# Designing a minibinder against a plant PPM-type phosphatase domain

A site made of β-strands and loops poses a twofold chemical problem. Its exposed backbone amides and carbonyls need hydrogen-bond partners in the right geometry, while its side chains, many of them nonpolar, need a complementary surface. Here the site belongs to a PPM-type phosphatase domain-containing protein from flowering plants (Mesangiospermae), and the binder has 64 residues. All structures are models, so every effect on binding is a prediction and not a measurement.

Target sequence: MSNKVFHEWKEAYLSAFKVMDKELKLNEKLDCSTSGTTAVTIIKQGEDLVIANLGDSRAMLGTLTENGLMVVQLTTDLKPSLPSEAERIKKNNGRIFALRNEPDTLRVWLPNDNFPGLAMTRAFGDFQLKNYGIISIPKISYHRLTVNDQFLVLATDGVKQLLNLNKLKN

Starting binder: MYVERRGRVISIYDDDGRRVAAVVPINGLPALDILEVNDDDGVVFTIYDDDDDVVLVIRVRRRR

Predicted complex (target, then binder):
């Protein structure tokens, strides 16, 4: 894929996600001030993948290696534990801390209220946090498929674990 | 939770009908058998190839 074609897909993704979040904000029937959603999408053009990730949904690749079939993550989870995401949130006066009963899960909070406790840093909706570092800008990634690439897995945060299994016959 | 095959794409849906995972073949994943095991903690989907070898295990945990 040429750099020009990739840039065009990237700009299309950025524009589309902005429009989608704007439409959610303008919809009077939906209360998205305290709720939101994540997304992962892939465009395949020939052997080229352009991947957009918003939040902690994942795109993963099953590919054959010398050690057998491996599953590798193509996206980066956009959570408060990621330093660049934390920096943006803190710079915009959001707070990051974990609940006592869930010490391994960092969450994003309003400056003066221990609410709402969002466990991701980018989402559609969640509009009351949009002034405090939560954004609807996807992270765009690129991957060129090889003959060893067997399958893709797209998964939401409800999918907590994928196991890599070696397939000796391959 | 339930699994749907549409063409060669395998989709996994939660109890609310939301798609929580999709497996999209590229160069592999021939006709597949899927074993689904439910318990109180969630669902495990084990995907086998034509030789009954395990290709992929997907664990989906229910929110608690």
């Amino acid at each position: 894929m040429s750099n020009k074609v990739f840039h065009e897909w990237k700009e299309a993704y950025l524009s589309a996600f902005k429009v989608m979040d704007k439409e959610l904000k303008l919809n009077e029937k939906l209360d998205c001030s305290t709720s939101g959603t994540t997304a992962v999408t892939i465009i395949k053009q020939g052997e080229d993948l352009v991947i957009a990730n918003l939040g902690d949904s994942r795109a993963m690749l099953g590919t054959l290696t010398e050690n057998g079939l491996m599953v590798v993550q193509l996206t980066t989870d956009l959570k408060p534990s990621l330093p660049s995401e934390a920096e943006r949130i803190k710079k915009n006066n959001g707070r990051i801390f974990a609940l006592r009963n869930e010490p391994d899960t960092l969450r994003v909070w309003l400056p003066n209220d221990n609410f709402p406790g969002l466990a991701m840093t980018r989402a559609f909706g969640d509009f009351q946090l949009k002034n405090y570092g939560i954004i609807s800008i996807p992270k765009i990634s690129y991957h060129r498929l090889t003959v060893n690439d067997q399958f893709l897995v797209l998964a939401t945060d409800g999918v907590k674990q994928l196991l890599n299994l070696n397939k000796l016959k391959n | 939770m339930y699994v749907e095959r549409r063409g060669r794409v395998i989709s996994i849906y939660d109890d609310d009908g939301r798609r929580v995972a999709a497996v999209v073949p590229i160069n592999g994943l021939p006709a597949l058998d899927i074993l689904e095991v439910n318990d109180d903690d969630g669902v495990v989907f084990t995907i086998y190839d034509d030789d009954d070898d395990v290709v992929l295990v997907i664990r989906v945990r229910r929110r608690r």

In the starting model, binder strand 3 forms backbone hydrogen bonds with target L152, L154 and T156. The following loop places binder I26 against target L145 and D149 through L152, while binder strand 6 pairs with target G158 and K160. Each trial mutates the current lead, initially this starting design, and is compared with it.

## Strand contacts and the adjoining loops

Trial 1, V24I+D51L+I58V, scores about level with the starting design, which remains the current lead. Binder I24 keeps the backbone bond to target L152 and adds packing on L154, and binder V58 packs on target L162. However, D51L removes a salt bridge to target K169, and binder G28 loses a hydrogen bond to target Q150. These gains and losses may offset each other.

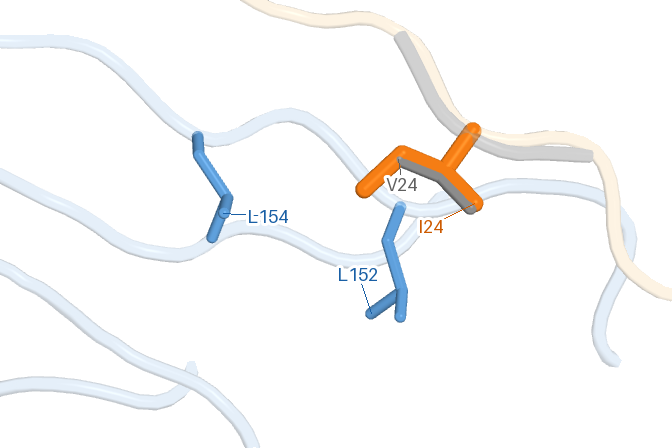
V24I beside target L152 and L154, with the old side chain in gray, the new one in orange and target residues in blue. Here and below, any dashes link polar atoms that lie close in one sampled model; the discussion ignores those that don't recur across predictions.

Trial 2, I26D+G28P, is predicted to impair binding severely and yields no reliable bound model. Aspartate puts a charge where isoleucine packed against target L145, F151 and L152. Proline restricts the loop and lacks the amide hydrogen available to binder G28, which bonded to target Q150. Either mutation could account for the loss.

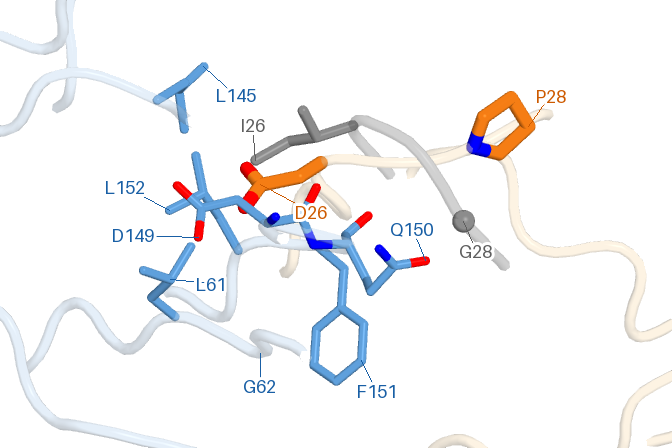
I26D+G28P laid onto the earlier design's pose, near target L145, Q150, F151 and L152.

Trial 3, V20L+V55P+R63T, is computed to be neutral, although the binder shifts position. Binder L20 retains the bonds to target T156, while P55 gives up packing on target F151. Binder R59 and R61 lose their backbone bonds, but T63 now pairs with target G158, and binder L29 and L56 gain packing. The rearranged interface offers no net advantage and is not kept.

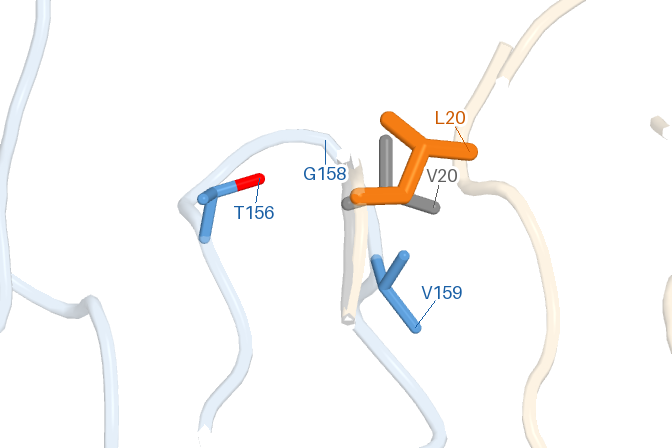
V20L near target T156, G158 and V159.

With V54L+R59K+R61Q in trial 4, the modelled interface is essentially unchanged in quality, and the current lead stays. Binder L54 packs on target L165 as valine did. K59 and Q61 preserve the backbone bonds to target K160 and G158, and K59 adds one to Q161. Such bonds use main-chain atoms, which probably explains why both arginines can be replaced.

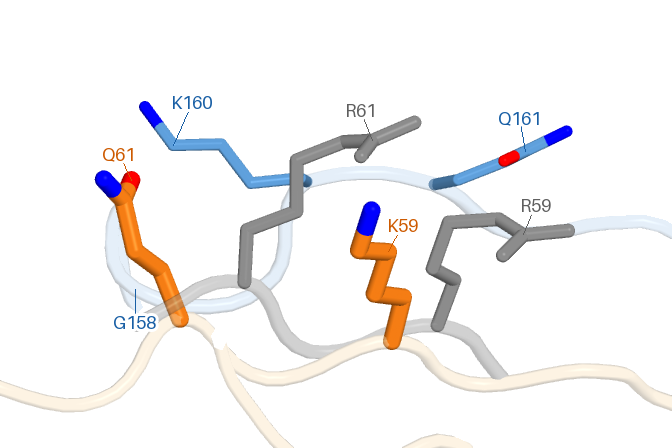
R59K+R61Q alongside target G158, K160 and Q161.

## Central positions of strands 3 and 6

Trial 5, A21P+A22Q, scores below the current lead, and its placement on the target is uncertain. Previously, binder A21 lay in marginal contact with target L154, A155 and V159, and A22 paired with the L154 backbone. Proline fits poorly within a β-strand and may distort this segment, although the trial does not separate the two mutations.

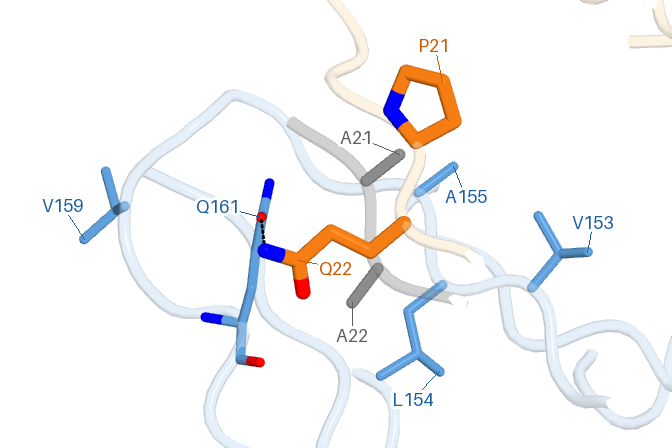
A21P+A22Q near target V153, L154, A155 and V159.

Trial 6, A22Q+D53R, is predicted to improve binding and becomes the current lead. Binder Q22 makes the same backbone bond to target L154 as alanine, while R53 loses the salt bridge to target K169 and finds no lasting partner. The contacts do not explain the gain, and neither mutation can be credited alone. The tolerance of glutamine here does point to proline as the likelier problem in trial 5.

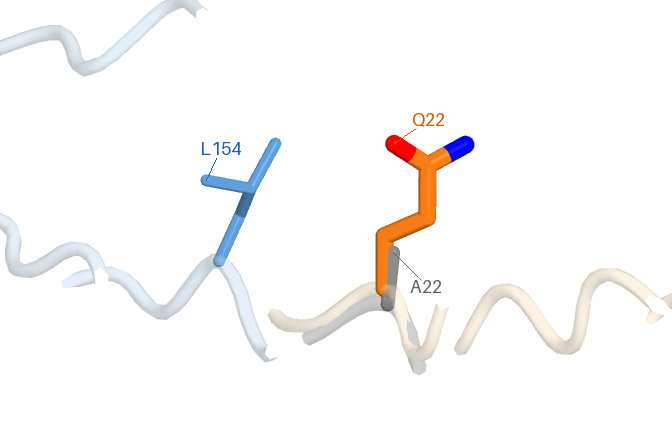
A22Q next to target L154.

In trial 7, V20S+V57L, the modelled interface deteriorates. Binder S20 keeps the bonds to target T156. In the current lead, binder V57 both packs on target L163 and pairs with its backbone, but L57 retains only the packing. Binder L56 also loses contact with target F151, while R59 gains packing on target Q161. Both mutations remove a β-branched valine, a residue well suited to strands, so poorer strand geometry is a possible cause.

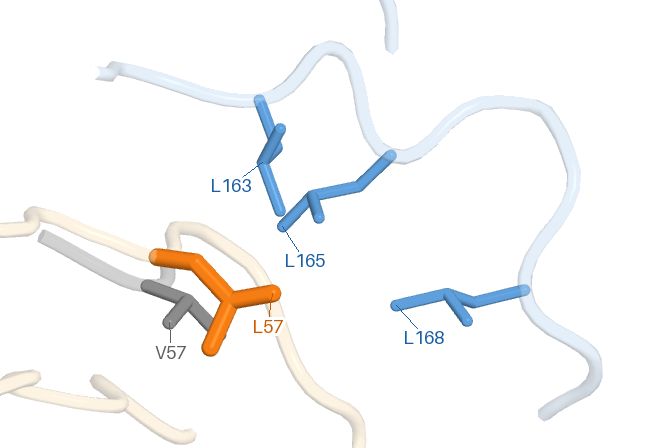
V57L near target L163, L165 and L168.

Trial 8, A21K+V54P+V57P, is expected to be a much weaker binder, and no dependable complex emerges. Lysine brings a charge close to target L154 and V159. The prolines replace binder valines that packed on target L165 and L163, and P57 cannot donate a backbone hydrogen bond. Disruption in and around strand 6 is plausible, but each mutation's share is unknown.

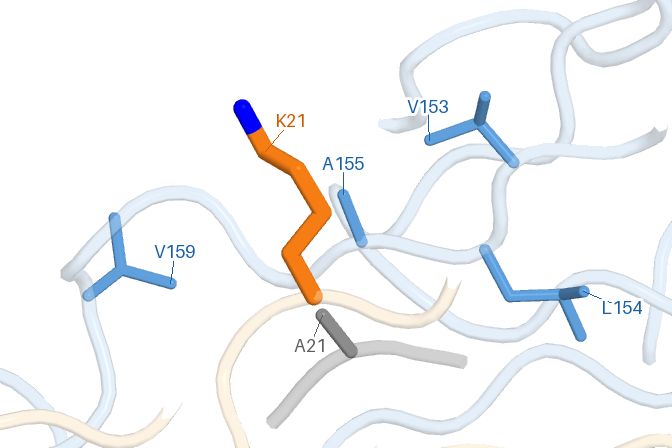
A21K near target V153, L154, A155 and V159.

Trial 9, V57I alone, scores on a par with the current lead and is not adopted. Isoleucine only grazes target Q161, L162 and L163, giving up valine's packing and backbone bond to L163. Those contacts therefore seem dispensable, at least when the replacement is nonpolar and β-branched, and the lost bond alone is unlikely to explain trial 7.

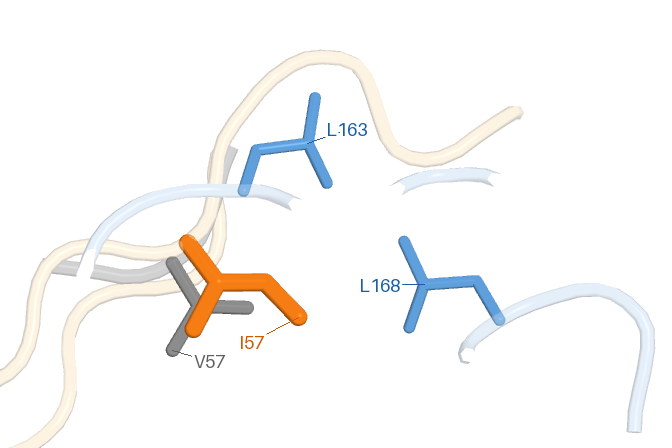
V57I beside target L163 and L168.

## Side chains along the target's 145–162 segment

Trial 10, V20I+I26V+L56Q, is computed to be strongly unfavorable. Binder I20 maintains the bonds to target T156. The shorter V26 no longer packs on target F151, and neighboring binder N27 loses its backbone pairing with target Q150. Binder Q56 still touches F151, but offers a polar amide in place of leucine's hydrocarbon. Poorer nonpolar coverage of F151 from both positions may underlie the decline.

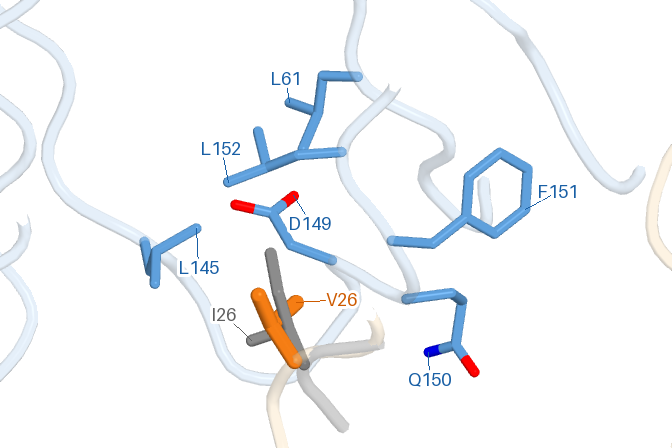
I26V among target L145, D149, Q150, F151 and L152.

The single mutation of trial 11, Q22D, is predicted to impair binding. The backbone bond to target L154 survives, so the contacts give no direct explanation. Aspartate is a poor strand former, and its charge may be costly to shield from water beside a leucine.

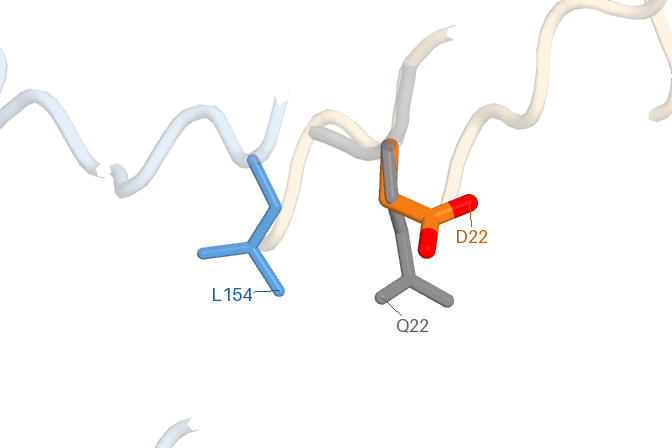
Q22D next to target L154.

Trial 12, Q22E+I58T, scores far below the current lead and leaves the binding mode unresolved. Glutamate nearly matches glutamine in shape but again places a negative charge by target L154. Threonine shortens binder I58, which packed on target V159 and L162, and makes it more polar. The result fits a penalty for acids at position 22, though I58T could be equally responsible.

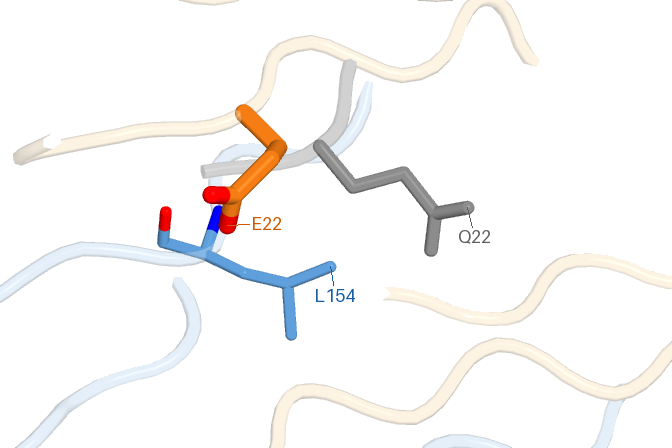
Q22E beside target L154.

In trial 13, Q22V+L56M, the modelled interface deteriorates sharply. Binder V22 keeps the backbone bond to target L154 and adds packing on it. Binder M56 reaches target V153 as well as F151, and binder V23 also gains contact with V153. These contacts do not account for the outcome, a reminder that added packing need not improve a design.

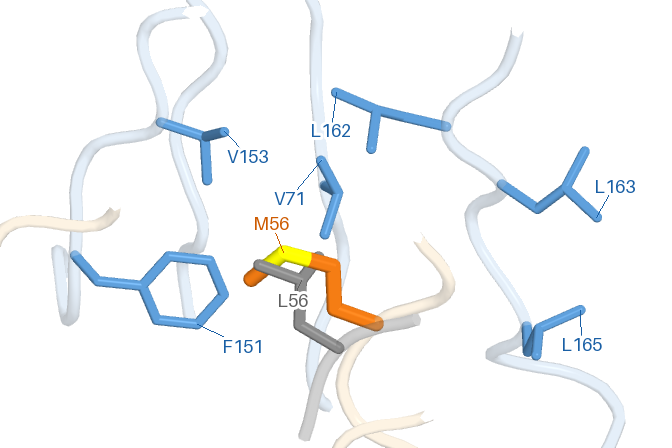
L56M near target V71, F151, V153 and L162.

Trial 14, R19I+A21P+R59H, is expected to be a far weaker binder and has no trustworthy bound pose. Binder R19 had only brushed target T156, whereas R59 paired with the backbone of target K160 and Q161. Histidine could in principle make those bonds too. Proline at position 21, shared with trial 5, is the leading suspect, although it is never tested alone.

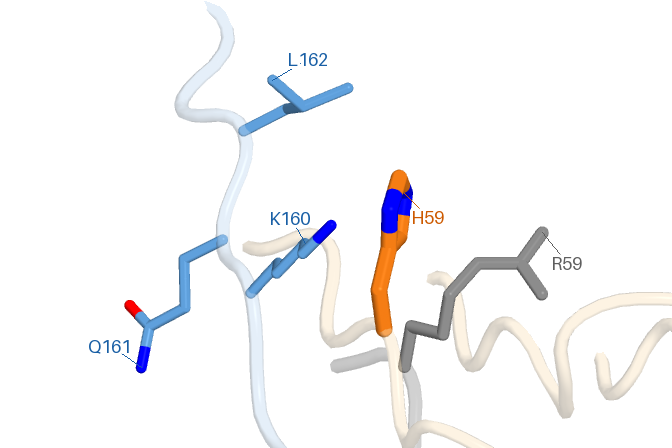
R59H alongside target K160, Q161 and L162.

## The loop pocket and strand surfaces

Trial 15, I26L, is computed to be favorable and is carried forward as the current lead. Leucine keeps isoleucine's packing on target L145, D149, Q150, F151 and L152, as well as the backbone bond to Q150. Binder L29 gains packing on target Q150 and binder V55 on target L69, while binder N27 loses its backbone pairing with Q150. Because the two side chains are isomers, the gain probably reflects shape, with leucine's more distant branch allowing a better fit.

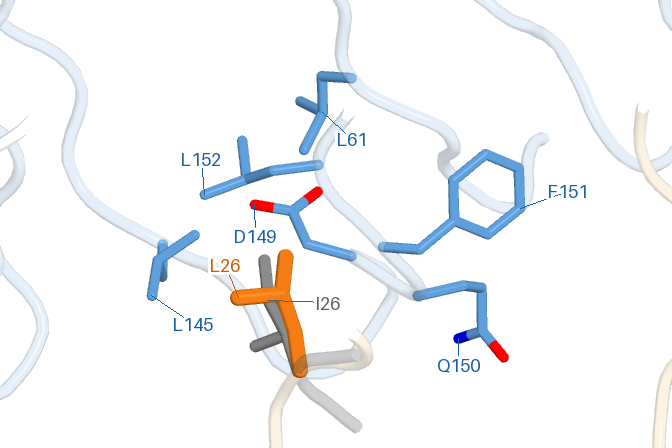
I26L among target L145, D149, Q150, F151 and L152.

With A21F+V24T+R61P in trial 16, the modelled interface improves, and all three mutations enter the current lead. Binder F21 packs on target V153 and V159, where alanine made little contact. T24 preserves the backbone bond to target L152, and P61 packs on target G158 instead of K160, removing a positive charge near that lysine.

Other contacts adjust as well. Binder V20 gains packing on target V159, and binder V57 switches its backbone bond from target L163 to L162. Binder I58 loses contact with target L162, and R59 loses its bond to target Q161. Aromatic coverage of the two valines is an attractive explanation for the gain, but no variant isolates it.

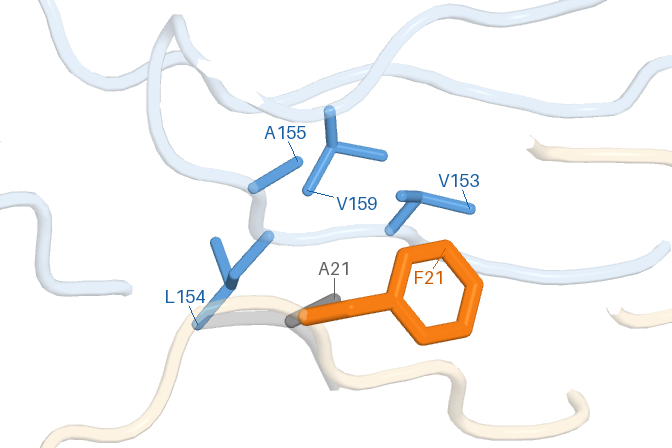
A21F against target V153, L154, A155 and V159.

Trial 17, L26E+V60I, is predicted to impair binding greatly, with no credible placement on the target. V60I is a conservative change at a binder position that scarcely contacts target V159. L26E, by contrast, puts a carboxylate among target L145, F151 and L152 and close to the acidic D149. As in trial 2, an acid at position 26 is a likely cause.

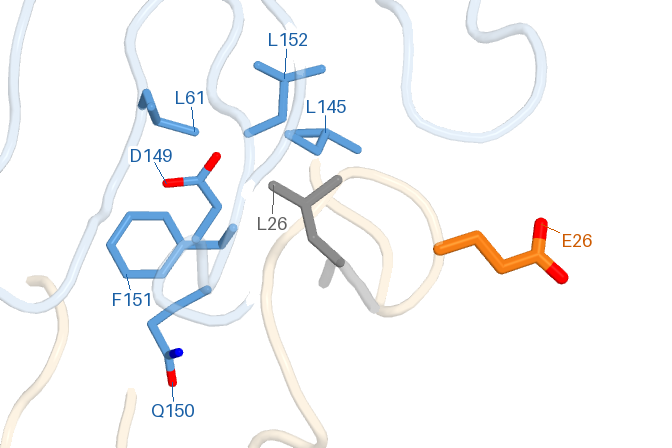
L26E laid onto the earlier design's pose, near target L145, D149, F151 and L152.

## The complete interface

The best design is that of trial 16, carrying A21F+A22Q+V24T+I26L+D53R+R61P. It scores far above the starting design, and its interface is predicted with confidence.

Final binder: MYVERRGRVISIYDDDGRRVFQVTPLNGLPALDILEVNDDDGVVFTIYDDDDRVVLVIRVPRRR

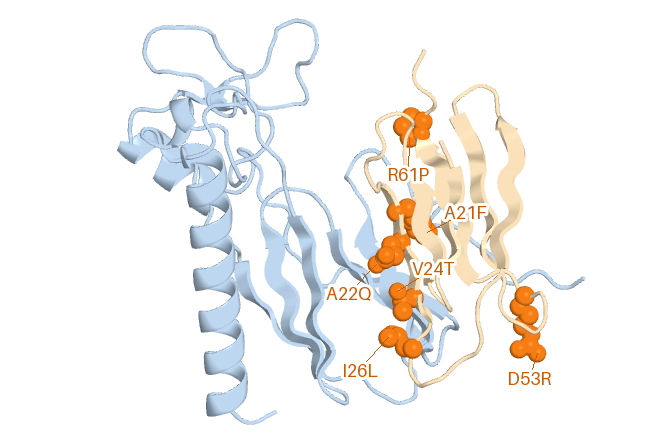
The final complex, with the target in pale blue, the binder in pale orange and side chains that differ from the start as orange spheres.

The predictions favor a binder that combines backbone pairing with well-fitted nonpolar side chains. Binder positions 20, 22 and 24 pair with target T156, L154 and L152, and positions 57 and 59 pair with L162 and K160. Several side chains preserve such bonds, but position 22 still matters: neutral glutamine is preferred to aspartate.

The clearest preference is for leucine at binder position 26, against target L145, F151 and L152, with binder N27 bonding to the nearby target backbone. The best model also uses phenylalanine at 21 over target V153 and V159, and aliphatic residues at 23 and 54–58 to cover target L69, F151, V153, V159, L162 and L165. Position 57 accepts valine or isoleucine, and the salt bridge from position 53 appears unnecessary.

The models argue against acids at 22 and 26. With less certainty, because these changes come only in combinations, they also disfavor valine at 22 or 26, lysine at 21, replacing L56, and polar substitution of I58. Proline is tolerated at 55 and 61, but is best avoided at 21, 28, 54 and 57, where every variant containing it is predicted to bind more weakly.